# Mutating a minibinder against a GDSL-like lipase

The starting design is a 68-residue minibinder modelled against a GDSL-like lipase/acylhydrolase family protein from Microbacteriaceae.

Target: MPDRNPLQLRRLLTHPWRYTRLIEFFFRRKDTAGDIYPNDDSTGAVPGPDPDRVVFLGEPGELTLGVRTHDLSLPAFYARKHSQRTGRGTIWSIAPIRTALLRDASKTIGGNQSFIDRADIVVLLAGITDTLTVTTAATWDKHLRATLDALTKKTPPDVRILVGEIPPLDNAGTLSKPARMAAGLHGKTLNSRTRTVVAEYPHVNVVTFPPELTHSVWRPESEERRYTNTYKIWGKHLAENTSIHG

Starting design: SGGDDDEKAKYFNEMLSLFQDLIRDLKEILEEMGPYMSPEEVQRLEDLIEDVEAAMGEFIHAMLYGPL

Backbone model:
Amino acid sequence: MPDRNPLQLRRLLTHPWRYTRLIEFFFRRKDTAGDIYPNDDSTGAVPGPDPDRVVFLGEPGELTLGVRTHDLSLPAFYARKHSQRTGRGTIWSIAPIRTALLRDASKTIGGNQSFIDRADIVVLLAGITDTLTVTTAATWDKHLRATLDALTKKTPPDVRILVGEIPPLDNAGTLSKPARMAAGLHGKTLNSRTRTVVAEYPHVNVVTFPPELTHSVWRPESEERRYTNTYKIWGKHLAENTSIHG
Amino acid sequence: SGGDDDEKAKYFNEMLSLFQDLIRDLKEILEEMGPYMSPEEVQRLEDLIEDVEAAMGEFIHAMLYGPL
């Protein structure tokens, strides 16, 4: 066997106590997944004529975390508001990016072809994980272009694509003050790069993060309501920013 | 307040660093040893890397939104 890197193996093997926290997280993940994400069907419909098909492509935590059923999730509130505005039905589905990183959106698109092939609207919500893992603006730009190119190739020609802004991380209470200031600034940098990229795609629009949620997006409203009202406001905002008239 | 918030931020930073270190090390092993591994072994390592990345994303979101 030619070149092995024994330093890499030594690092893994000589500091195993460092990984006890990761091991604990993996075990807790199995025990708690049903407590913070809904377990029911991740597709749904608002009844009505001539329905629009909407695919939510994005970070699982951004779409469904903190509600008990998918009827209380972001896609469901979007669909109800969209139907209210159009007078038509809305069928919604979720294409979750398993790693929550934008670089894996193209793989997710390929794995969800049956939803993507027929989409009238795609809503892309990503960038929280990229921001906190400090994905550079150049790397984000590359991955966003790859994602939009894949969507353009795999969706119908009349598709409308919405790219939601990364929420303001400068209000995330879990982060230290320096960290949330840095994350907030980096999120804004990635949002600015998103606008530059999207300007090259006439069927793609950027949707701002709802100003009403700036200080509340990282906190449940109460133990009983959790994130239901957050998703109601966010879904309404996304729907109101979807073109419904040719 | 300050002490408890500092402990949460320290925990978050330590866990994120551990995830990123592990992911980096596994990717380096795949790059260096991959040509000497069977396709099945390569696939298992790629699956492991993806599993760790998915767990990192779940951790980030769970910490960011807080417990419910």

The binder's first helix lies along the target's Arg18, Arg21, Leu22 and Phe25. Its second helix forms salt bridges with the target's Arg29, Arg98 and Arg103, then ends near Trp218 and Tyr227, followed by a short tail.

All structures and binding effects here are computed rather than measured, however plausible they look. Every mutation is in the binder and is made on the best design so far.

## 1. Tyrosine 65 to phenylalanine

Which way does the affinity move with this mutation?

Prediction: Upward. At the end of the second helix, the ring keeps its contacts with the target's Leu65, Trp218 and Tyr227, and the backbone hydrogen bond to Tyr227 survives. Without its hydroxyl it also reaches the target's Ile128 and Val217, suggesting a closer fit in these nonpolar surroundings. Phe65 is carried forward.

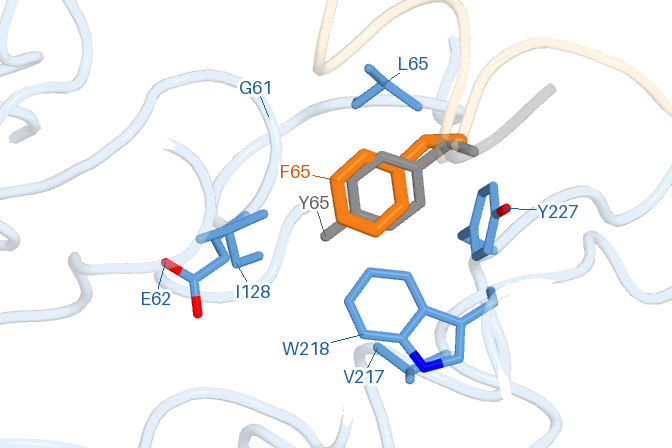
Tyrosine 65 to phenylalanine beside Ile128, Val217, Trp218 and Tyr227, with the old side chain gray, the new one orange and target residues blue. Here and below, any dashes link polar atoms that lie close in one sampled model; the text follows the consensus of the predictions, so the two can differ.

## 2. Aspartate 25 to glutamate

How should this variant rank against the best design so far?

Prediction: Level with it. The longer first-helix acid trades contact with the target's Leu12 for a salt bridge to Arg18 and a hydrogen bond to Tyr19. These exposed polar interactions may gain little over contact with water. Asp25 stays.

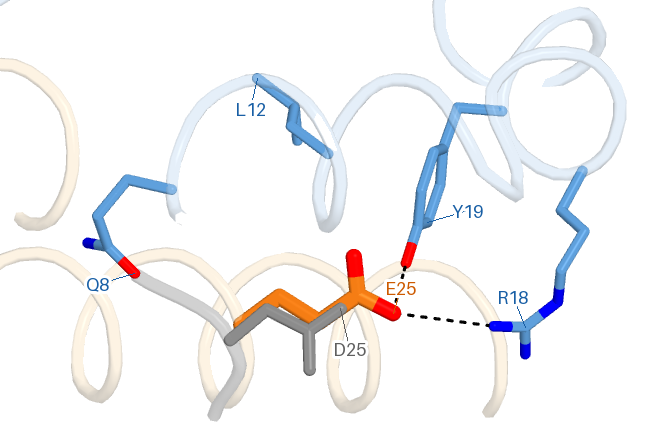
Aspartate 25 to glutamate near the target's Leu12, Arg18 and Tyr19.

## 3. Glutamate 28 to asparagine

Only variants that improve binding fit the budget. Does this one qualify?

Prediction: It doesn't; binding is flat. This first-helix glutamate only grazes the target's Arg4 and Gln8, and asparagine finds no lasting partner, so little seems to be at stake. Glu28 remains.

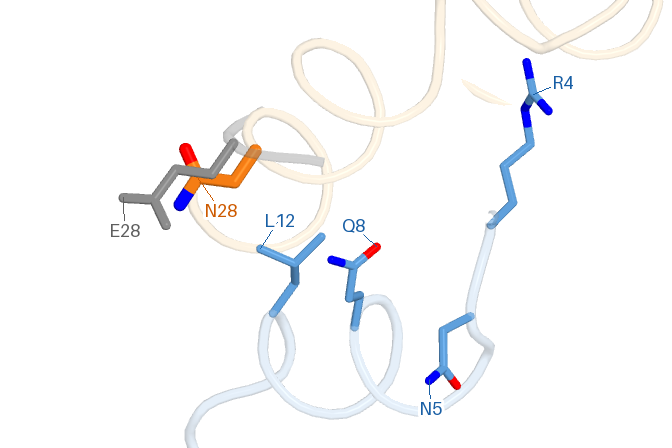
Glutamate 28 to asparagine near the target's Arg4 and Gln8.

## 4. Phenylalanine 59 to alanine

How does this mutation alter the binder–target interaction?

Prediction: It is greatly diminished. Alanine still touches the target's Phe25 from the second helix, but a methyl group probably cannot fill the ring's space. The binder's Phe12 and Met63 also lose side-chain packing with the target's Thr174, and its Leu18 leaves Tyr19, suggesting wider loosening. Phe59 is retained.

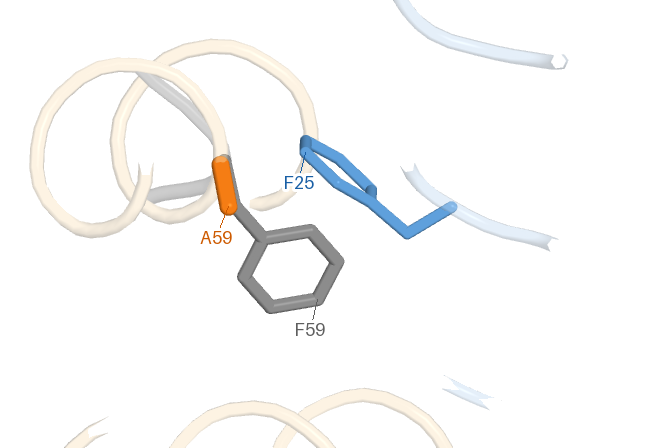
Phenylalanine 59 to alanine beside the target's Phe25.

## 5. Glycine 57 to asparagine

What does this mutation do to complex formation?

Prediction: It is strongly disfavoured. Glycine, in the second helix, just brushes the target's Thr99 and Ala100. Asparagine presses against both and hydrogen-bonds to Thr129, while the binder's Phe12 and Phe65 lose the target's Thr174 and Ile128, respectively. The likely cause is crowding where the helix needs to lie close. Gly57 stays.

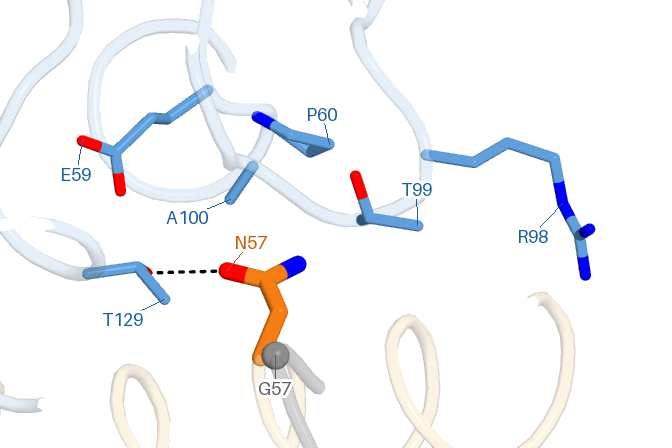
Glycine 57 to asparagine among the target's Thr99, Ala100 and Thr129.

## 6. Methionine 56 to arginine

Does this mutation make the association less stable?

Prediction: No, it becomes more stable. Both side chains rest against the target's Thr133 from the second helix, and arginine makes no new salt bridge. Elsewhere, the binder's Tyr36 gains contact with the target's Met1, while its His61 loses a hydrogen bond to Thr129. The contacts do not explain the improvement. Arg56 is carried forward.

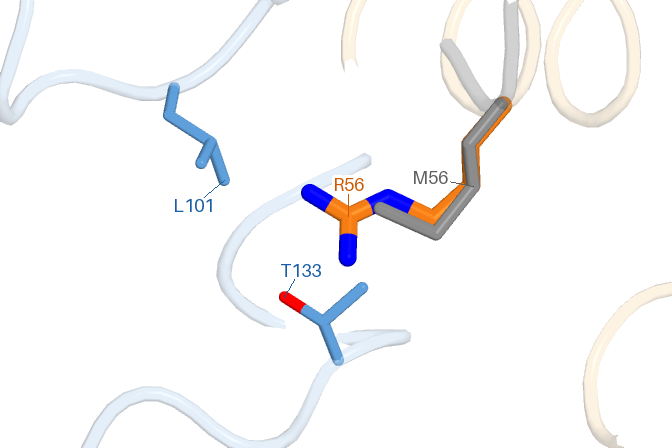
Methionine 56 to arginine near the target's Leu101 and Thr133.

## 7. Aspartate 25 to glutamate

With Arg56 in the binder, which way does this mutation move the affinity?

Prediction: It stays put. Here aspartate forms a salt bridge with the target's Arg11, which glutamate exchanges for contact with Leu12 and a hydrogen bond to Tyr19. Either acid appears to find adequate partners. Asp25 is kept.

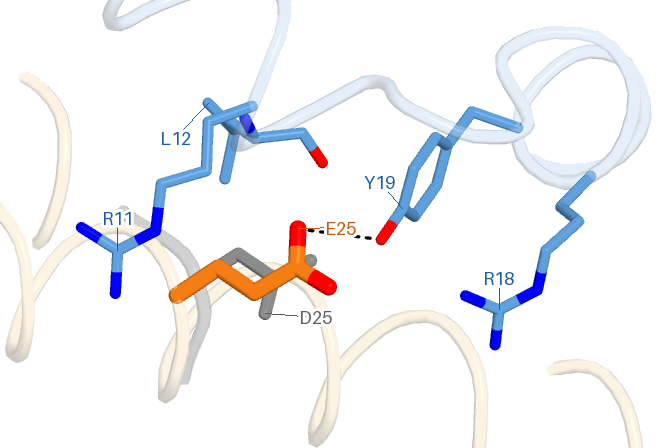
Aspartate 25 to glutamate near the target's Arg11, Leu12 and Tyr19.

## 8. Aspartate 51 to histidine

Where does this variant rank in binding against the best design so far?

Prediction: Level with it. A salt bridge from the second helix to the target's Arg98 gives way to hydrogen bonds with Arg29 and Arg98, which may compensate for the lost charge. Asp51 remains.

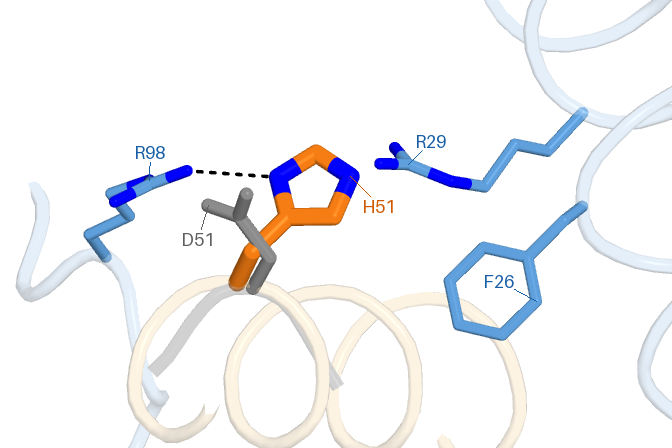
Aspartate 51 to histidine near the target's Arg29 and Arg98.

## 9. Tyrosine 11 to phenylalanine

Does this variant earn a place in a budget reserved for improved binding?

Prediction: It doesn't; binding is flat. This first-helix tyrosine only skims the target's Arg21, and phenylalanine holds no consistent contact, so the hydroxyl seems to contribute little. Tyr11 stays.

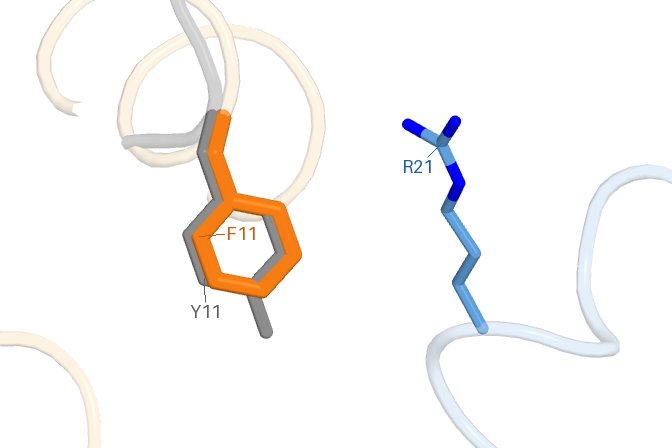
Tyrosine 11 to phenylalanine near the target's Arg21.

## 10. Phenylalanine 12 to tyrosine

How does this mutation change the interaction with the target?

Prediction: It leaves it essentially unaltered. Either ring reaches from the first helix to the target's Thr174 and Leu175. The added hydroxyl apparently fits, but makes no hydrogen bond to the target. Phe12 is retained.

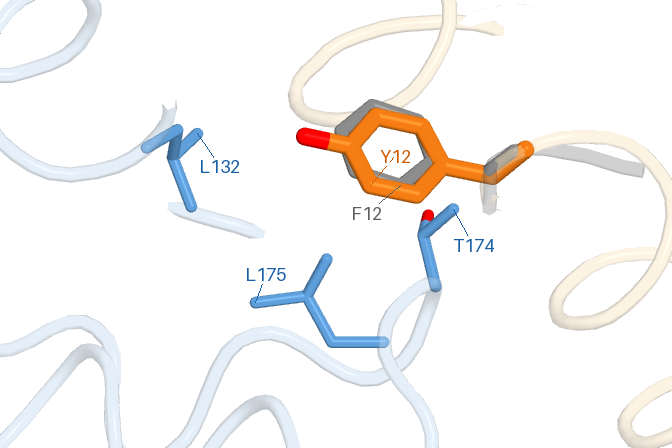
Phenylalanine 12 to tyrosine beside the target's Thr174 and Leu175.

## 11. Glutamate 58 to tyrosine

What is this mutation's effect on complex formation?

Prediction: It is about unaffected. The second helix loses a salt bridge to the target's Arg29, while the ring lies against Phe25, Arg29, Ala33, Ile36 and Tyr37 and hydrogen-bonds to Thr32. The broader packing may simply offset the lost charge pair. Glu58 stays.

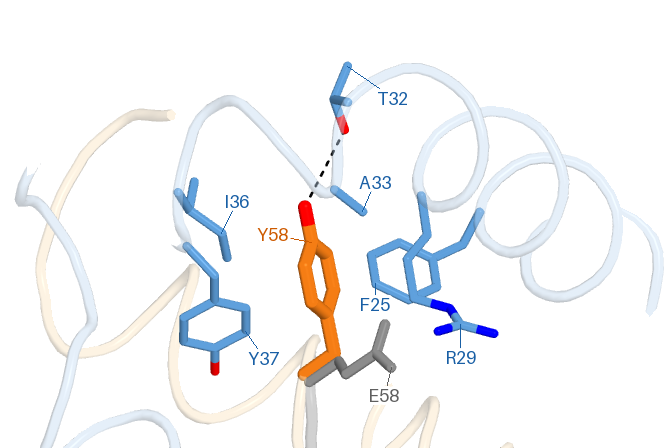
Glutamate 58 to tyrosine among the target's Phe25, Arg29, Thr32, Ile36 and Tyr37.

## 12. Proline 67 to tyrosine

Is the association less stable with this mutation?

Prediction: No, it becomes more stable. Proline, in the binder's tail, hardly meets the target's Pro220. Tyrosine settles against Ile36, Leu65, Gly66, Pro220 and Tyr227, plausibly covering a largely nonpolar patch without sacrificing a salt bridge. The binder's Asp51 also gains a salt bridge to the target's Arg29, and its His61 regains the hydrogen bond to Thr129. Tyr67 is carried forward.

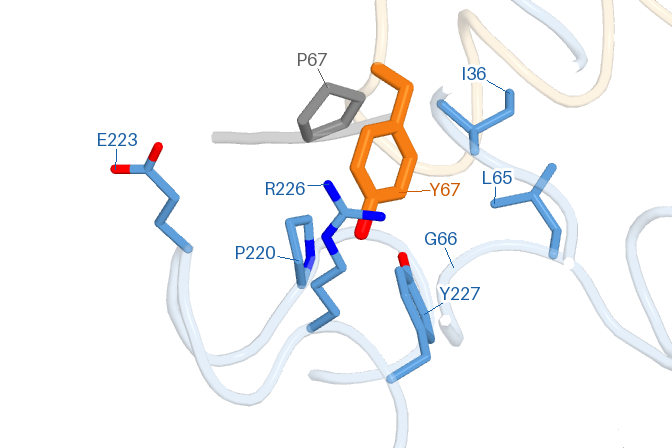
Proline 67 to tyrosine among the target's Ile36, Leu65, Gly66, Pro220 and Tyr227.

## 13. Arginine 24 to glutamine

In which direction does the affinity move with this mutation?

Prediction: Neither; it stays put. This first-helix arginine sits near the target's Arg11, and neutral glutamine makes only glancing contact there. Removing the like charge brings no clear benefit, perhaps because water already screens the repulsion. Arg24 remains.

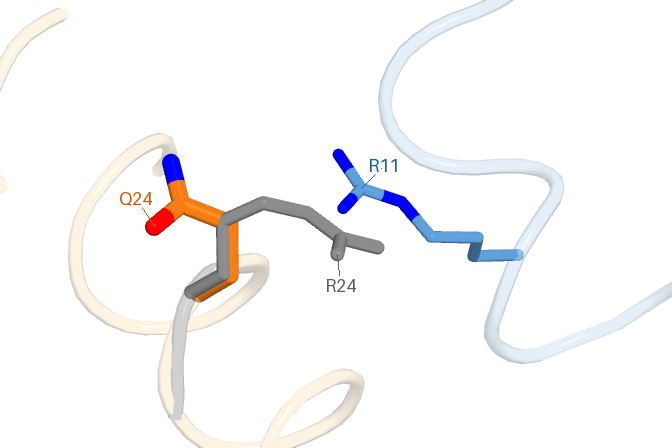
Arginine 24 to glutamine near the target's Arg11.

## 14. Aspartate 51 to glutamate

How does this variant compare in binding with the best design so far?

Prediction: They are level. Both acids form salt bridges with the target's Arg29 and Arg98, whose flexible side chains can presumably accommodate either length. Asp51 is kept.

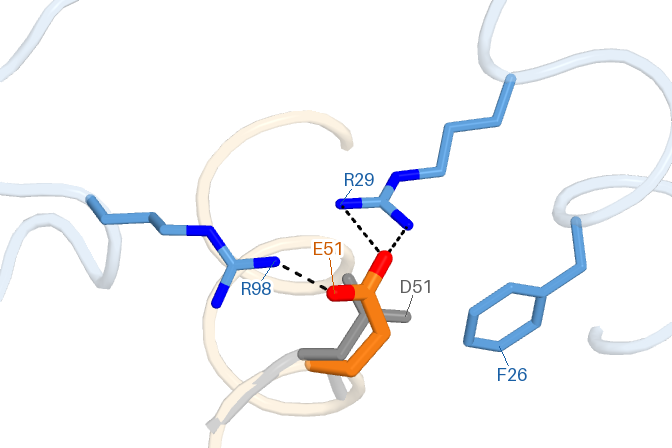
Aspartate 51 to glutamate near the target's Arg29 and Arg98.

## 15. Alanine 55 to glycine

If only stronger binding justifies the expense, does this variant qualify?

Prediction: It doesn't; binding is flat. This second-helix alanine nestles against the target's Phe26 and Arg29, whereas glycine only brushes them and Phe25. The methyl group evidently adds little, even though glycine generally suits helices less well. Ala55 stays.

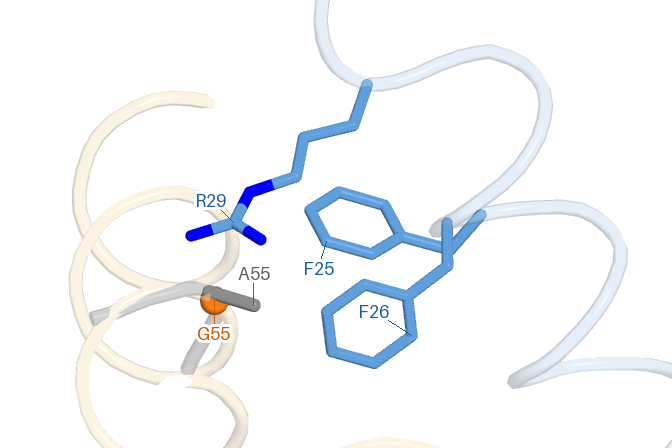
Alanine 55 to glycine beside the target's Phe25, Phe26 and Arg29.

## 16. Phenylalanine 65 to tyrosine

How does restoring this hydroxyl alter the interaction?

Prediction: It leaves it about the same. Tyrosine loses the target's Ile128 and Val217 but hydrogen-bonds to the backbone of Gly61, a bond that the binder's His61 gives up. Phenylalanine's earlier advantage does not reappear alongside the binder's Arg56 and Tyr67, so it may depend on context. Phe65 is retained.

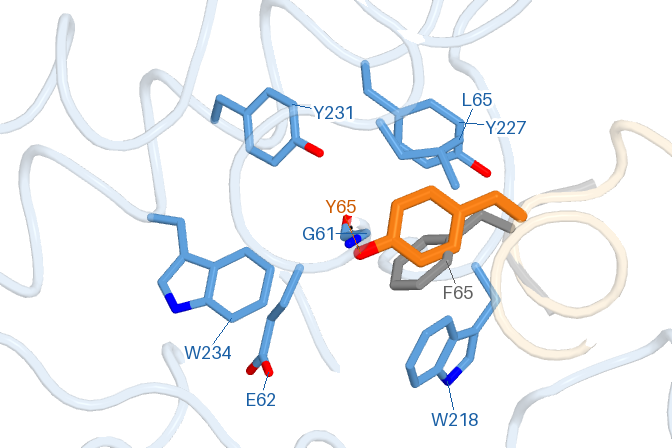
Phenylalanine 65 to tyrosine beside the target's Gly61, Leu65, Trp218 and Tyr227.

## 17. Leucine 18 to isoleucine

What follows for complex formation from this mutation?

Prediction: It is largely unaffected. Both first-helix side chains touch the target's Arg18 and Tyr19, and isoleucine also reaches Leu22. Similar nonpolar bulk seems to serve equally well. Leu18 stays.

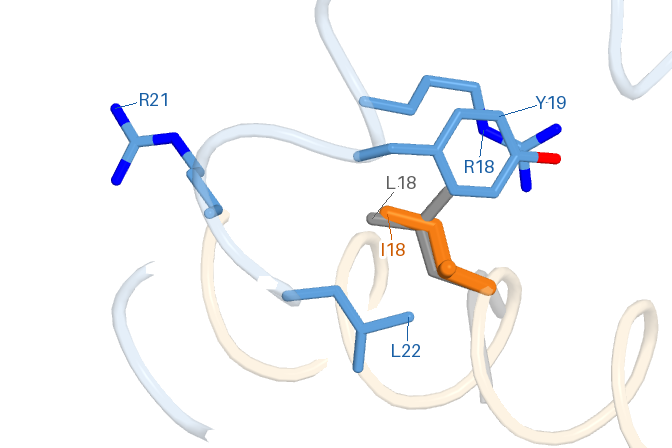
Leucine 18 to isoleucine beside the target's Arg18, Tyr19 and Leu22.

## What this target wants from a binder

The best design overall, from variant 12, combines tyrosine 65 to phenylalanine, methionine 56 to arginine and proline 67 to tyrosine. It is predicted to bind far better than the starting design, with a confidently modelled interface.

Final design: SGGDDDEKAKYFNEMLSLFQDLIRDLKEILEEMGPYMSPEEVQRLEDLIEDVEAARGEFIHAMLFGYL

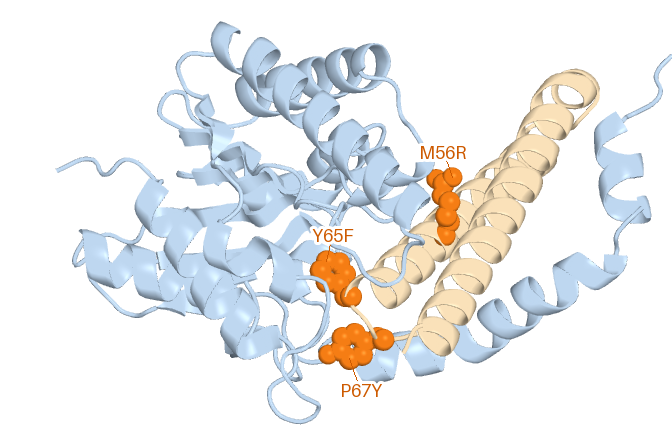
The final complex, with the target pale blue, the binder pale orange and the side chains that differ from the start as orange spheres.

The predictions favour a large nonpolar side chain at binder position 59, against the target's Phe25, and glycine at 57, facing Thr99 and Ala100. They also favour aromatic rings at binder positions 65 and 67, around the target's Leu65, Trp218, Pro220 and Tyr227. Phenylalanine matches or beats tyrosine at 65, and tyrosine beats proline at 67. Arginine is preferred to methionine at 56, for reasons that remain unclear.

The binder's Met15, Phe19 and Leu64 supply further nonpolar packing, and its His61 supplies hydrogen bonds, though none is tested by mutation. Binder acids complement the target's many arginines, but the replacements tried at 25, 51 and 58 make little predicted difference, as do those at 11, 12, 18, 24, 28 and 55.

Above all, the predictions argue against shrinking the binder's Phe59 or crowding its Gly57 site, even with a side chain that adds a hydrogen bond.